The target was the bromodomain of human Bromodomain and WD repeat-containing protein 1.

Target sequence: YVESNWKKQCKELVNLIFQCEDSEPFRQPVDLVEYPDYRDIIDTPMDFGTVRETLDAGNYDSPLEFCKDIRLIFSNAKAYTPNKRSKIYSMTLRLSALFEEKMKKI

Starting antibody Fv, numbered sequentially along each chain: VH: QITLKESGPTLVKPTQTLTLTCTVSGFSLTDYNVHWIRQPPGKALEWLGVISKKDVKSYNAAFMSRLTITKDNSKNQVVLTMNNMDPVDTATYYCARAEGSSQRLGYWGQGTLVTVSS VL: DIQMTQSPSSLSASVGDRVTITCKASQDIKNSLAWYQQKPGKAPKLLIYDASKRFTGVPDRFSGSGYGTDFTFTISSLQPEDIATYFCQQYYDINFTFGQGTKLEIK

A model of the two together, with the target as the first chain:
């Protein structure tokens, strides 16, 4: 039995992301009680907590599926908060840059 | 260990006000949303309302005129108040914790049957 | 309100059988669907969320699939302890709704 190395690397990357202050708004699903118009704009919610849970359960079949979910977090953030001067938007850009840099090595 | 427990009267007369308390343990009410749900005997579950970790409230439109949810974070208590009870309100009442900001209900109380009759 | 229509209303099967229950939403709910097990006199237990993901501690014989309006819950090999009522829940909007349930009995 040989465990796939990409799952370990993706889990380490998610742990790194959780240590970044920029990830704080994205660590759990957007709360529909607090943001009632969210589903009017966002078709498929995603967050880093859900990604980590999916990794831990062994429910990603490839690193491409993992990347698709991570990139969805960023595109949802930009779609819901399109003001490029907002704190959320800038946090999204910085975190996306970090993610793409680290993901090259996987 | 995550637990929720409903407490309050099991028999209420028509027109009276029901007050139920959900006492929680193993998590903070500042971190999780708590919902109230009921199940009339032999019928489907009905969502009543929610109080969020940030004290935002939302109620099912069918009940909102007579329903209030409050909480005391320091006492680990969420309180449901429902006015003007009627025999059709006879049900088992549950409190449940939403998992994160998602509205899937991972942990439920045991429930308490409230009977409304003369 | 989003209506959840569940079928069948009751089902009888033997130990070891594959059991399938369906749930249909009155509008597109994407993958915002959960499945619960409720034994008599007990609170519901979450089994499946986001249409296909198993909740913590749930045996792998329980699975779910679907997207949009049509959803399926499956028990791959029925066990004696699986006697319960099973129901779906949508959480696509804040006003949650539940299916009326499928009562599962063992022959």
């Amino acid at each position: 039995y040989v465990e796939s190395n990409w799952k370990k690397q993706c889990k380490e990357l998610v742990n790194l992301i959780f240590q970044c202050e920029d990830s704080e708004p994205f660590r759990q699903p957007v709360d529909l009680v607090e943001y009632p118009d969210y589903r009017d704009i966002i078709d498929t919610p995603m967050d880093f907590g859900t990604v980590r849970e999916t990794l831990d359960a062994g429910n990603y079949d490839s690193p491409l599926e993992f990347c698709k979910d991570i990139r969805l977090i960023f595109s949802n953030a930009k779609a819901y908060t399109p003001n490029k001067r907002s704190k959320i938007y800038s946090m999204t850009l910085r975190l996306s840059a970090l993610f793409e840099e680290k993901m090259k090595k996987i | 260990q995550i637990t929720l427990k409903e407490s309050g009267p099991t028999l209420v007369k028509p027109t009276q006000t029901l007050t139920l308390t959900c006492t929680v343990s193993g998590f903070s009410l500042t971190d999780y949303n708590v919902h109230w749900i009921r199940q009339p005997p032999g019928k489907a579950l009905e969502w009543l309302g929610v109080i969020s970790k940030k004290d935002v409230k939302s109620y099912n439109a069918a009940f909102m005129s007579r329903l209030t949810i409050t909480k005391d974070n320091s006492k680990n208590q969420v309180v449901l108040t429902m006015n003007n009870m009627d025999p059709v309100d006879t049900a088992t009442y549950y409190c449940a914790r939403a998992e994160g900001s998602s509205q899937r209900l991972g942990y439920w109380g045991q429930g308490t049957l409230v009977t409304v009759s003369s | 309100d989003i209506q959840m229509t569940q079928s069948p209303s009751s089902l009888s099967a033997s130990v070891g059988d594959r059991v399938t229950i369906t749930c249909k939403a009155s509008q597109d709910i994407k993958n915002s669907l959960a499945w619960y097990q409720q034994k008599p006199g007990k609170a519901p237990k979450l089994l499946i969320y986001d249409a296909s993901k198993r909740f913590t501690g749930v045996p792998d014989r329980f699975s779910g699939s679907g997207y949009g309006t049509d959803f399926t819950f499956t028990i791959s090999s029925l066990q004696p302890e699986d006697i319960a009522t099973y129901f779906c829940q949508q959480y696509y909007d804040i006003n949650f709704t539940f299916g009326q349930g499928t009562k599962l009995e063992i022959k």

All structures and changes in binding described here were computed, and none was checked by experiment.

## Heavy-chain 100 and 101

The first mutant carried heavy-chain p.Gly100Asn/p.Ser101Ile. Gly100 had grazed target Gln28, while Ser101 had hydrogen-bonded to target Gln28 and the Pro29 backbone and rested against Pro29 and Asp31.

The pair was predicted to be tolerated, without gain, so the starting design remained the parent. In a shifted pose, Ile101 lay against the same target residues without hydrogen bonds, and light-chain Lys30 formed a salt bridge with target Asp43. Gains and losses may have cancelled.

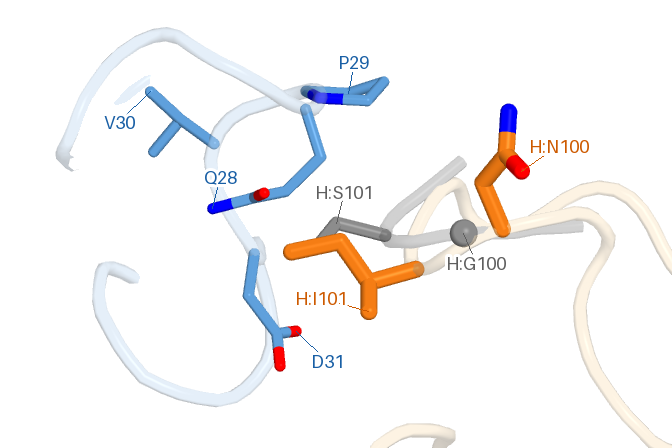
Heavy-chain p.Gly100Asn/p.Ser101Ile, with old side chains in gray, new ones in orange, and target Gln28 to Asp31 in blue. Only one of the repeated predictions is pictured each time, with dashes for its possible hydrogen bonds; only those that persist from model to model count as bonds in the text.

## Four sites across both chains

Heavy-chain p.Lys54Asn/p.Gln103Phe was combined with light-chain p.Lys30Arg/p.Tyr91Leu. Lys54 had contacted target Glu34, and Lys30 target Asp43. Gln103 had brushed target Asp31 to Val33, and Tyr91 target Leu32.

This mutant matched the parent in silico and was set aside. As the pose moved, Asn54 hydrogen-bonded to target Glu34 and Phe103 covered target Asp31 to Val33. Repulsion may have offset these gains, since light-chain Arg30 approached target Arg39 and light-chain Asp50 approached target Glu53.

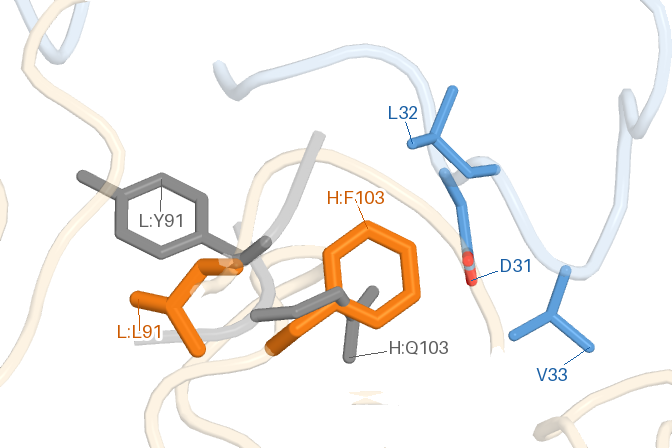
Heavy-chain p.Gln103Phe and light-chain p.Tyr91Leu with target Asp31, Leu32 and Val33.

## CDR-H2 and two light-chain loops

Heavy-chain p.Ser52Lys/p.Lys53Asn came with light-chain p.Ser32Asp/p.Ile94Glu. Ser52 and Ile94 had both sat against target Val33, Lys53 had skimmed target Gln28 and Asp31, and Ser32 had hydrogen-bonded to target Arg39.

The mutant was expected to be a far weaker binder and was dropped. It could not be placed reliably on the target. Two long, charged side chains plausibly suited the nonpolar Val33 poorly, but no single substitution could be blamed.

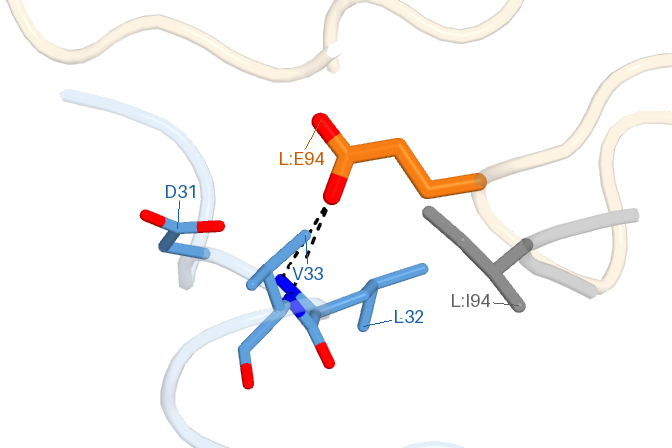
Light-chain p.Ile94Glu with target Asp31, Leu32 and Val33.

## Loop and framework positions

Heavy-chain p.Val50Leu/p.Gln103Asp accompanied light-chain p.Ser32Trp/p.Tyr49Glu. Val50 had pressed against target Val33, with Gln103 just reaching target Asp31 to Val33. Ser32 and the framework residue Tyr49 had hydrogen-bonded to target Arg39 and Glu53, respectively.

In silico, this combination underperformed by a wide margin, and the parent stayed. The pose was too uncertain to read contacts from. The new carboxylates may have repelled target Asp31 and Glu53, or the larger side chains may have crowded the interface.

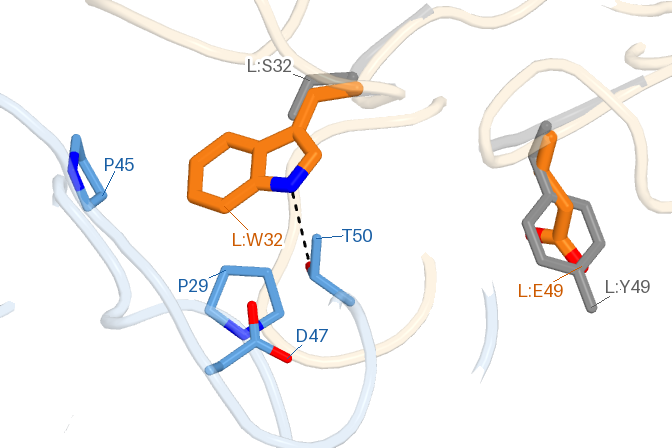
Light-chain p.Ser32Trp/p.Tyr49Glu with target Pro29, Pro45, Asp47 and Thr50, the parent overlaid on the new pose.

## Heavy-chain 98

Heavy-chain p.Ala98Gln lengthened a CDR-H3 residue that had made no consistent target contact.

The substitution was predicted to be probably damaging and was not kept. Gln98 hydrogen-bonded to target Asp31, but the pose shifted. Despite new contacts elsewhere, heavy-chain Val56 left target Val33, heavy-chain Ser101 left target Asp31, and light-chain Ser32 lost its bond to target Arg39. The rearrangement perhaps cost more than the new bond supplied.

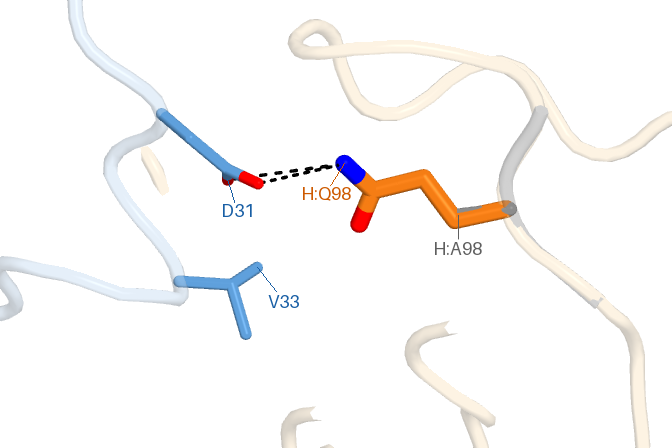
Heavy-chain p.Ala98Gln with target Asp31 and Val33, the parent overlaid on the new pose.

## Light-chain 94

Light-chain p.Ile94Val removed one carbon from a CDR-L3 side chain that had leaned on target Val33.

Expected to be a stronger binder, this mutant became the parent. Val94 met both Leu32 and Val33 of the target. Heavy-chain Ser52 also reached target Glu34, and heavy-chain Lys53 formed a salt bridge with target Asp31. The smaller, still hydrophobic side chain probably let the target loop settle more snugly.

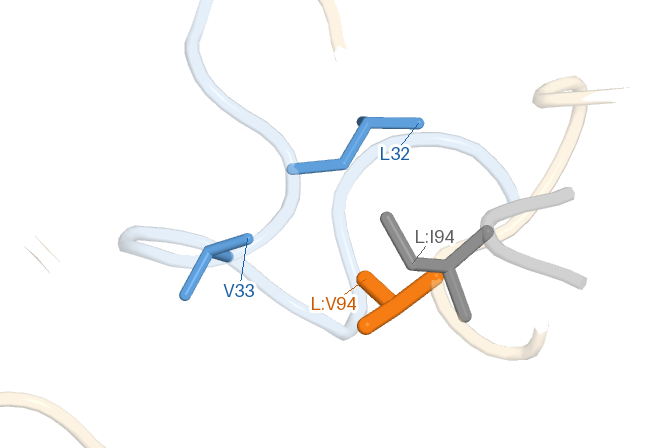
Light-chain p.Ile94Val with target Leu32 and Val33.

## Heavy-chain 100 and 104

Next came heavy-chain p.Gly100Leu/p.Arg104Tyr. Gly100 had only skimmed target Gln28. Arg104, originally paired with target Glu53, had no stable target contact in this parent.

The mutant outperformed the parent in silico, and both substitutions were carried forward. The contacts did not explain why: Leu100 merely brushed target Gln28 and Pro29, Tyr104 found no lasting partner, and heavy-chain Gln103 lost a hydrogen bond to target Asp31.

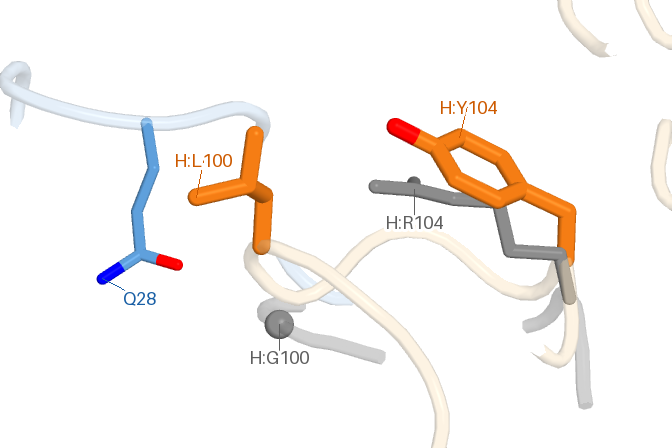
Heavy-chain p.Gly100Leu/p.Arg104Tyr with target Gln28.

## Heavy-chain 98 in a new background

Heavy-chain p.Ala98Gln was tried on the updated parent, where Ala98 still had no regular target contact.

This time it was predicted to be tolerated, though it was not adopted. Gln98 only grazed target Asp31 and Val33. Heavy-chain Gln103 gained contact with target Leu32, while heavy-chain Ser101 lost its hold on target Gln28 and Asp31. The substitution's effect apparently depended on the surrounding sequence.

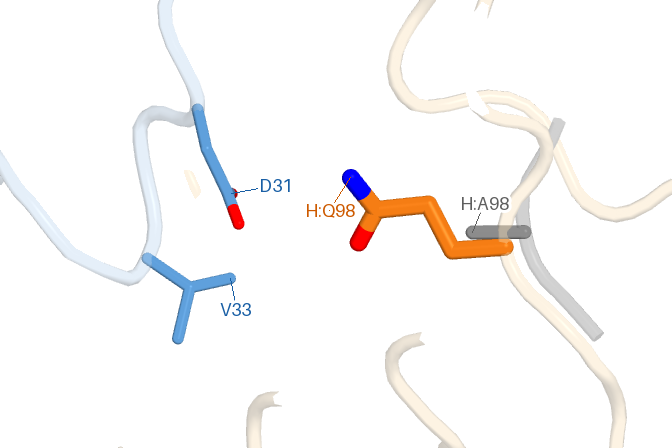
Heavy-chain p.Ala98Gln with target Asp31 and Val33.

## Heavy-chain 58

Heavy-chain p.Ser58Gln extended a CDR-H2 serine that had not engaged the target consistently.

A slightly weaker binder was expected, so the parent was retained. Gln58 hydrogen-bonded to the backbone of target Val33 and lay against Val33 and Pro36. However, heavy-chain Ser52 and Lys53 lost interactions with target Glu34, and heavy-chain Val56 left target Val33. The glutamine seemed to gain at its neighbours' expense.

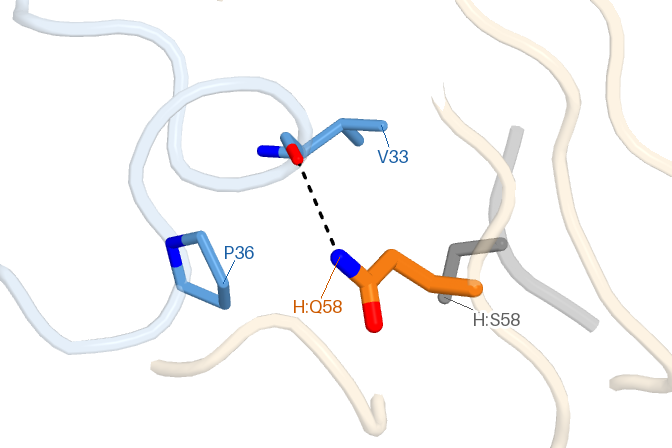
Heavy-chain p.Ser58Gln with target Val33 and Pro36.

## Heavy-chain 103

Heavy-chain p.Gln103Gly removed a side chain that had lightly touched target Leu32 and Val33.

Predicted binding was essentially unchanged, and glutamine stayed. Gly103 made no persistent contact, and light-chain Tyr49 lost its hydrogen bond to target Glu53, suggesting that neither interaction mattered much in this parent.

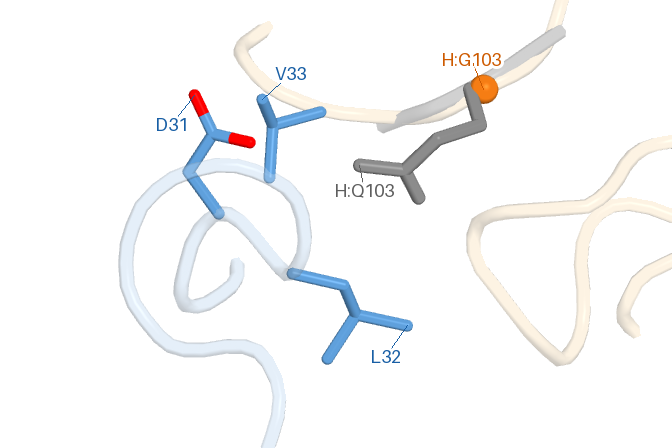
Heavy-chain p.Gln103Gly with target Asp31, Leu32 and Val33.

## CDR-H2, CDR-H3 and CDR-L3

Heavy-chain p.Lys54Asn/p.Ser58Gln/p.Ser102Gly was joined by light-chain p.Phe96Leu. Lys54 had rested on target Glu34 and Ser102 had grazed target Pro29, while Ser58 and Phe96 had lacked stable target contacts.

The set was predicted to be advantageous and became the parent. Asn54 hydrogen-bonded to target Glu34, and Gln58 to the backbone of target Val33. Gln58 and heavy-chain Gln103 also nestled against Val33, while heavy-chain Val56 and Ser101 lost contacts. Gly102 and Leu96 did not engage the target but may have helped the loops adjust. Both amides had appeared before without benefit, so the credit belonged to the combination.

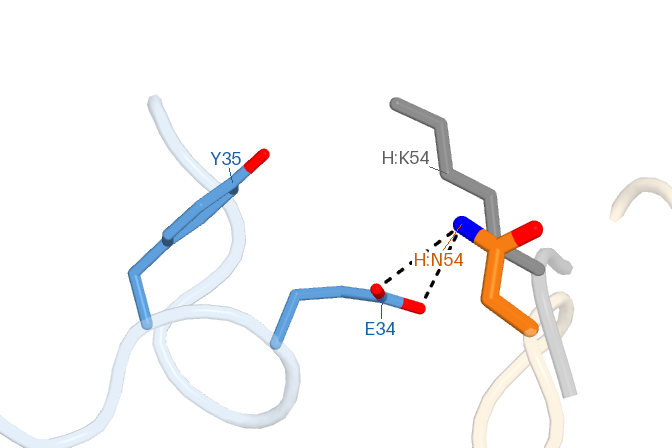
Heavy-chain p.Lys54Asn with target Glu34 and Tyr35.

## Heavy-chain 54

Heavy-chain p.Asn54Arg replaced the asparagine that had contacted and hydrogen-bonded to target Glu34.

The mutant ran level with the parent in silico and was not taken up. Arg54 formed a salt bridge and a backbone hydrogen bond with target Glu34. Charged groups must shed water to pair, which may explain why the neutral amide did as well.

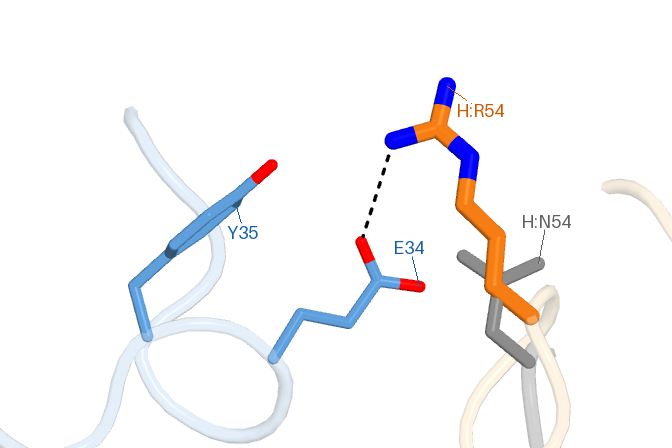
Heavy-chain p.Asn54Arg with target Glu34 and Tyr35.

## Light-chain 32 and 95

Light-chain p.Ser32Glu/p.Asn95Ser altered two residues without dependable target contacts in this parent.

The pair was predicted to be tolerated but was not kept. Glu32 made a salt bridge with target Arg39, and Ser95 remained uninvolved. Immobilizing two flexible side chains may have used up the benefit of their attraction.

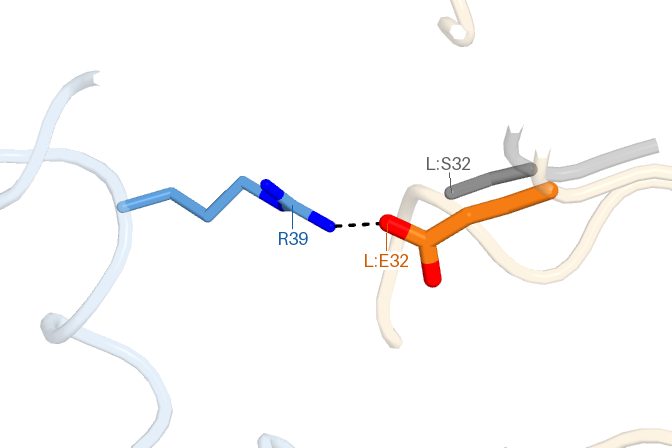
Light-chain p.Ser32Glu with target Arg39.

## Heavy-chain 54 and light-chain 93

Heavy-chain p.Asn54Arg returned alongside light-chain p.Asp93Ser. Asn54 had bonded to target Glu34, whereas Asp93 had no regular target partner.

An equally strong binder was expected, leaving the parent in place. Arg54 again paired with target Glu34 and added a hydrogen bond to target Tyr35. Light-chain Lys30 gained a salt bridge to target Asp43 as light-chain Lys53 lost one to target Glu53, possibly an even trade.

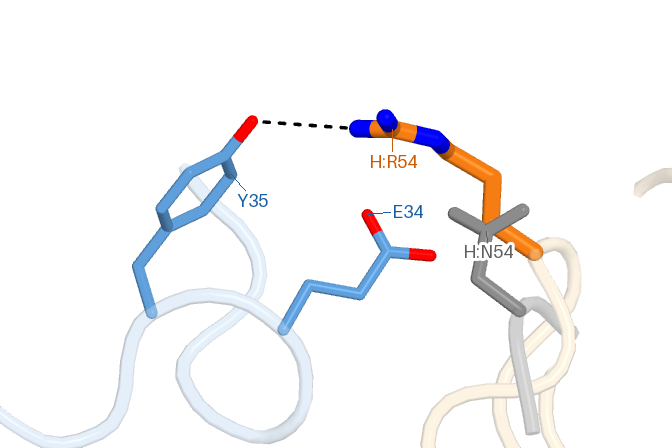
Heavy-chain p.Asn54Arg with target Glu34 and Tyr35.

## Four contacting residues

Heavy-chain p.Asn54Lys/p.Gln103Asn was paired with light-chain p.Lys53Tyr/p.Tyr92Met. Asn54 had hydrogen-bonded to target Glu34, and Lys53 had formed a salt bridge with target Glu53. Gln103 and Tyr92 had lain against target Val33 and Arg39, respectively.

The mutant neither outperformed nor underperformed in silico and was set aside. Lys54 paired with target Glu34 and Met92 kept the Arg39 contact, while Asn103 loosened and Tyr53 disengaged. Compensation may have come from heavy-chain Val56 and light-chain Val94 meeting target Val33, and light-chain Lys30 pairing with target Asp43.

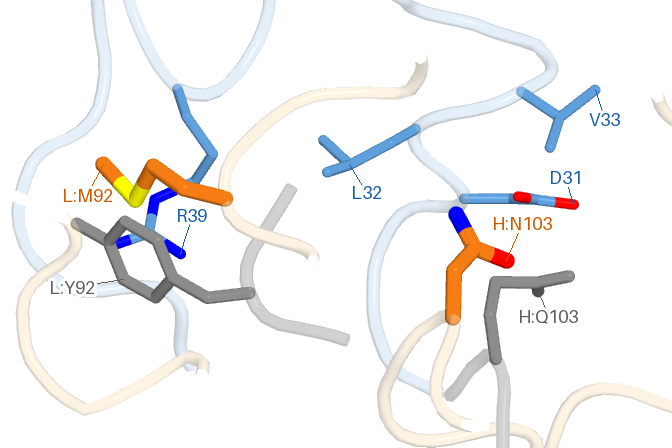
Light-chain p.Tyr92Met and heavy-chain p.Gln103Asn with target Asp31, Leu32, Val33 and Arg39.

## The resulting design

The best design carried heavy-chain p.Lys54Asn/p.Ser58Gln/p.Gly100Leu/p.Ser102Gly/p.Arg104Tyr and light-chain p.Ile94Val/p.Phe96Leu. It was expected to be a far stronger binder than the starting antibody, and its interface was modelled with moderate confidence.

Final sequence: VH: QITLKESGPTLVKPTQTLTLTCTVSGFSLTDYNVHWIRQPPGKALEWLGVISKNDVKQYNAAFMSRLTITKDNSKNQVVLTMNNMDPVDTATYYCARAELSGQYLGYWGQGTLVTVSS VL: DIQMTQSPSSLSASVGDRVTITCKASQDIKNSLAWYQQKPGKAPKLLIYDASKRFTGVPDRFSGSGYGTDFTFTISSLQPEDIATYFCQQYYDVNLTFGQGTKLEIK

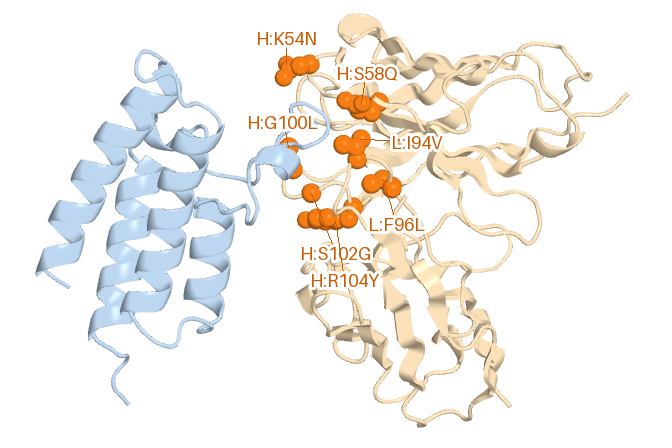
The whole final complex, with the target pale blue, the binder pale orange and side chains that differ from the start as orange spheres.

The predictions favored a close fit around the target loop from Asp31 to Glu34. Its hydrophobic Leu32 and Val33 suited compact valines at light-chain 94 and heavy-chain 50, with a small serine at heavy-chain 52. Its acidic ends suited hydrogen-bond donors or positive charges: heavy-chain Asn33 and Lys53 for target Asp31, and heavy-chain Ser52 and Asn54 for target Glu34, with arginine equally acceptable at 54. Heavy-chain Gln58 reached the loop's backbone but was favored only in combination, and heavy-chain Leu100 and Tyr104 were favored as a pair despite little direct contact.

The predictions argued against sets of substitutions that placed long, charged side chains beside target Val33, or that combined extra bulk with acids near target Asp31 and Glu53. Additional salt bridges to target Glu34, Arg39 or Asp43 brought no clear predicted gain, and new hydrogen bonds were no guarantee of one when they displaced existing contacts.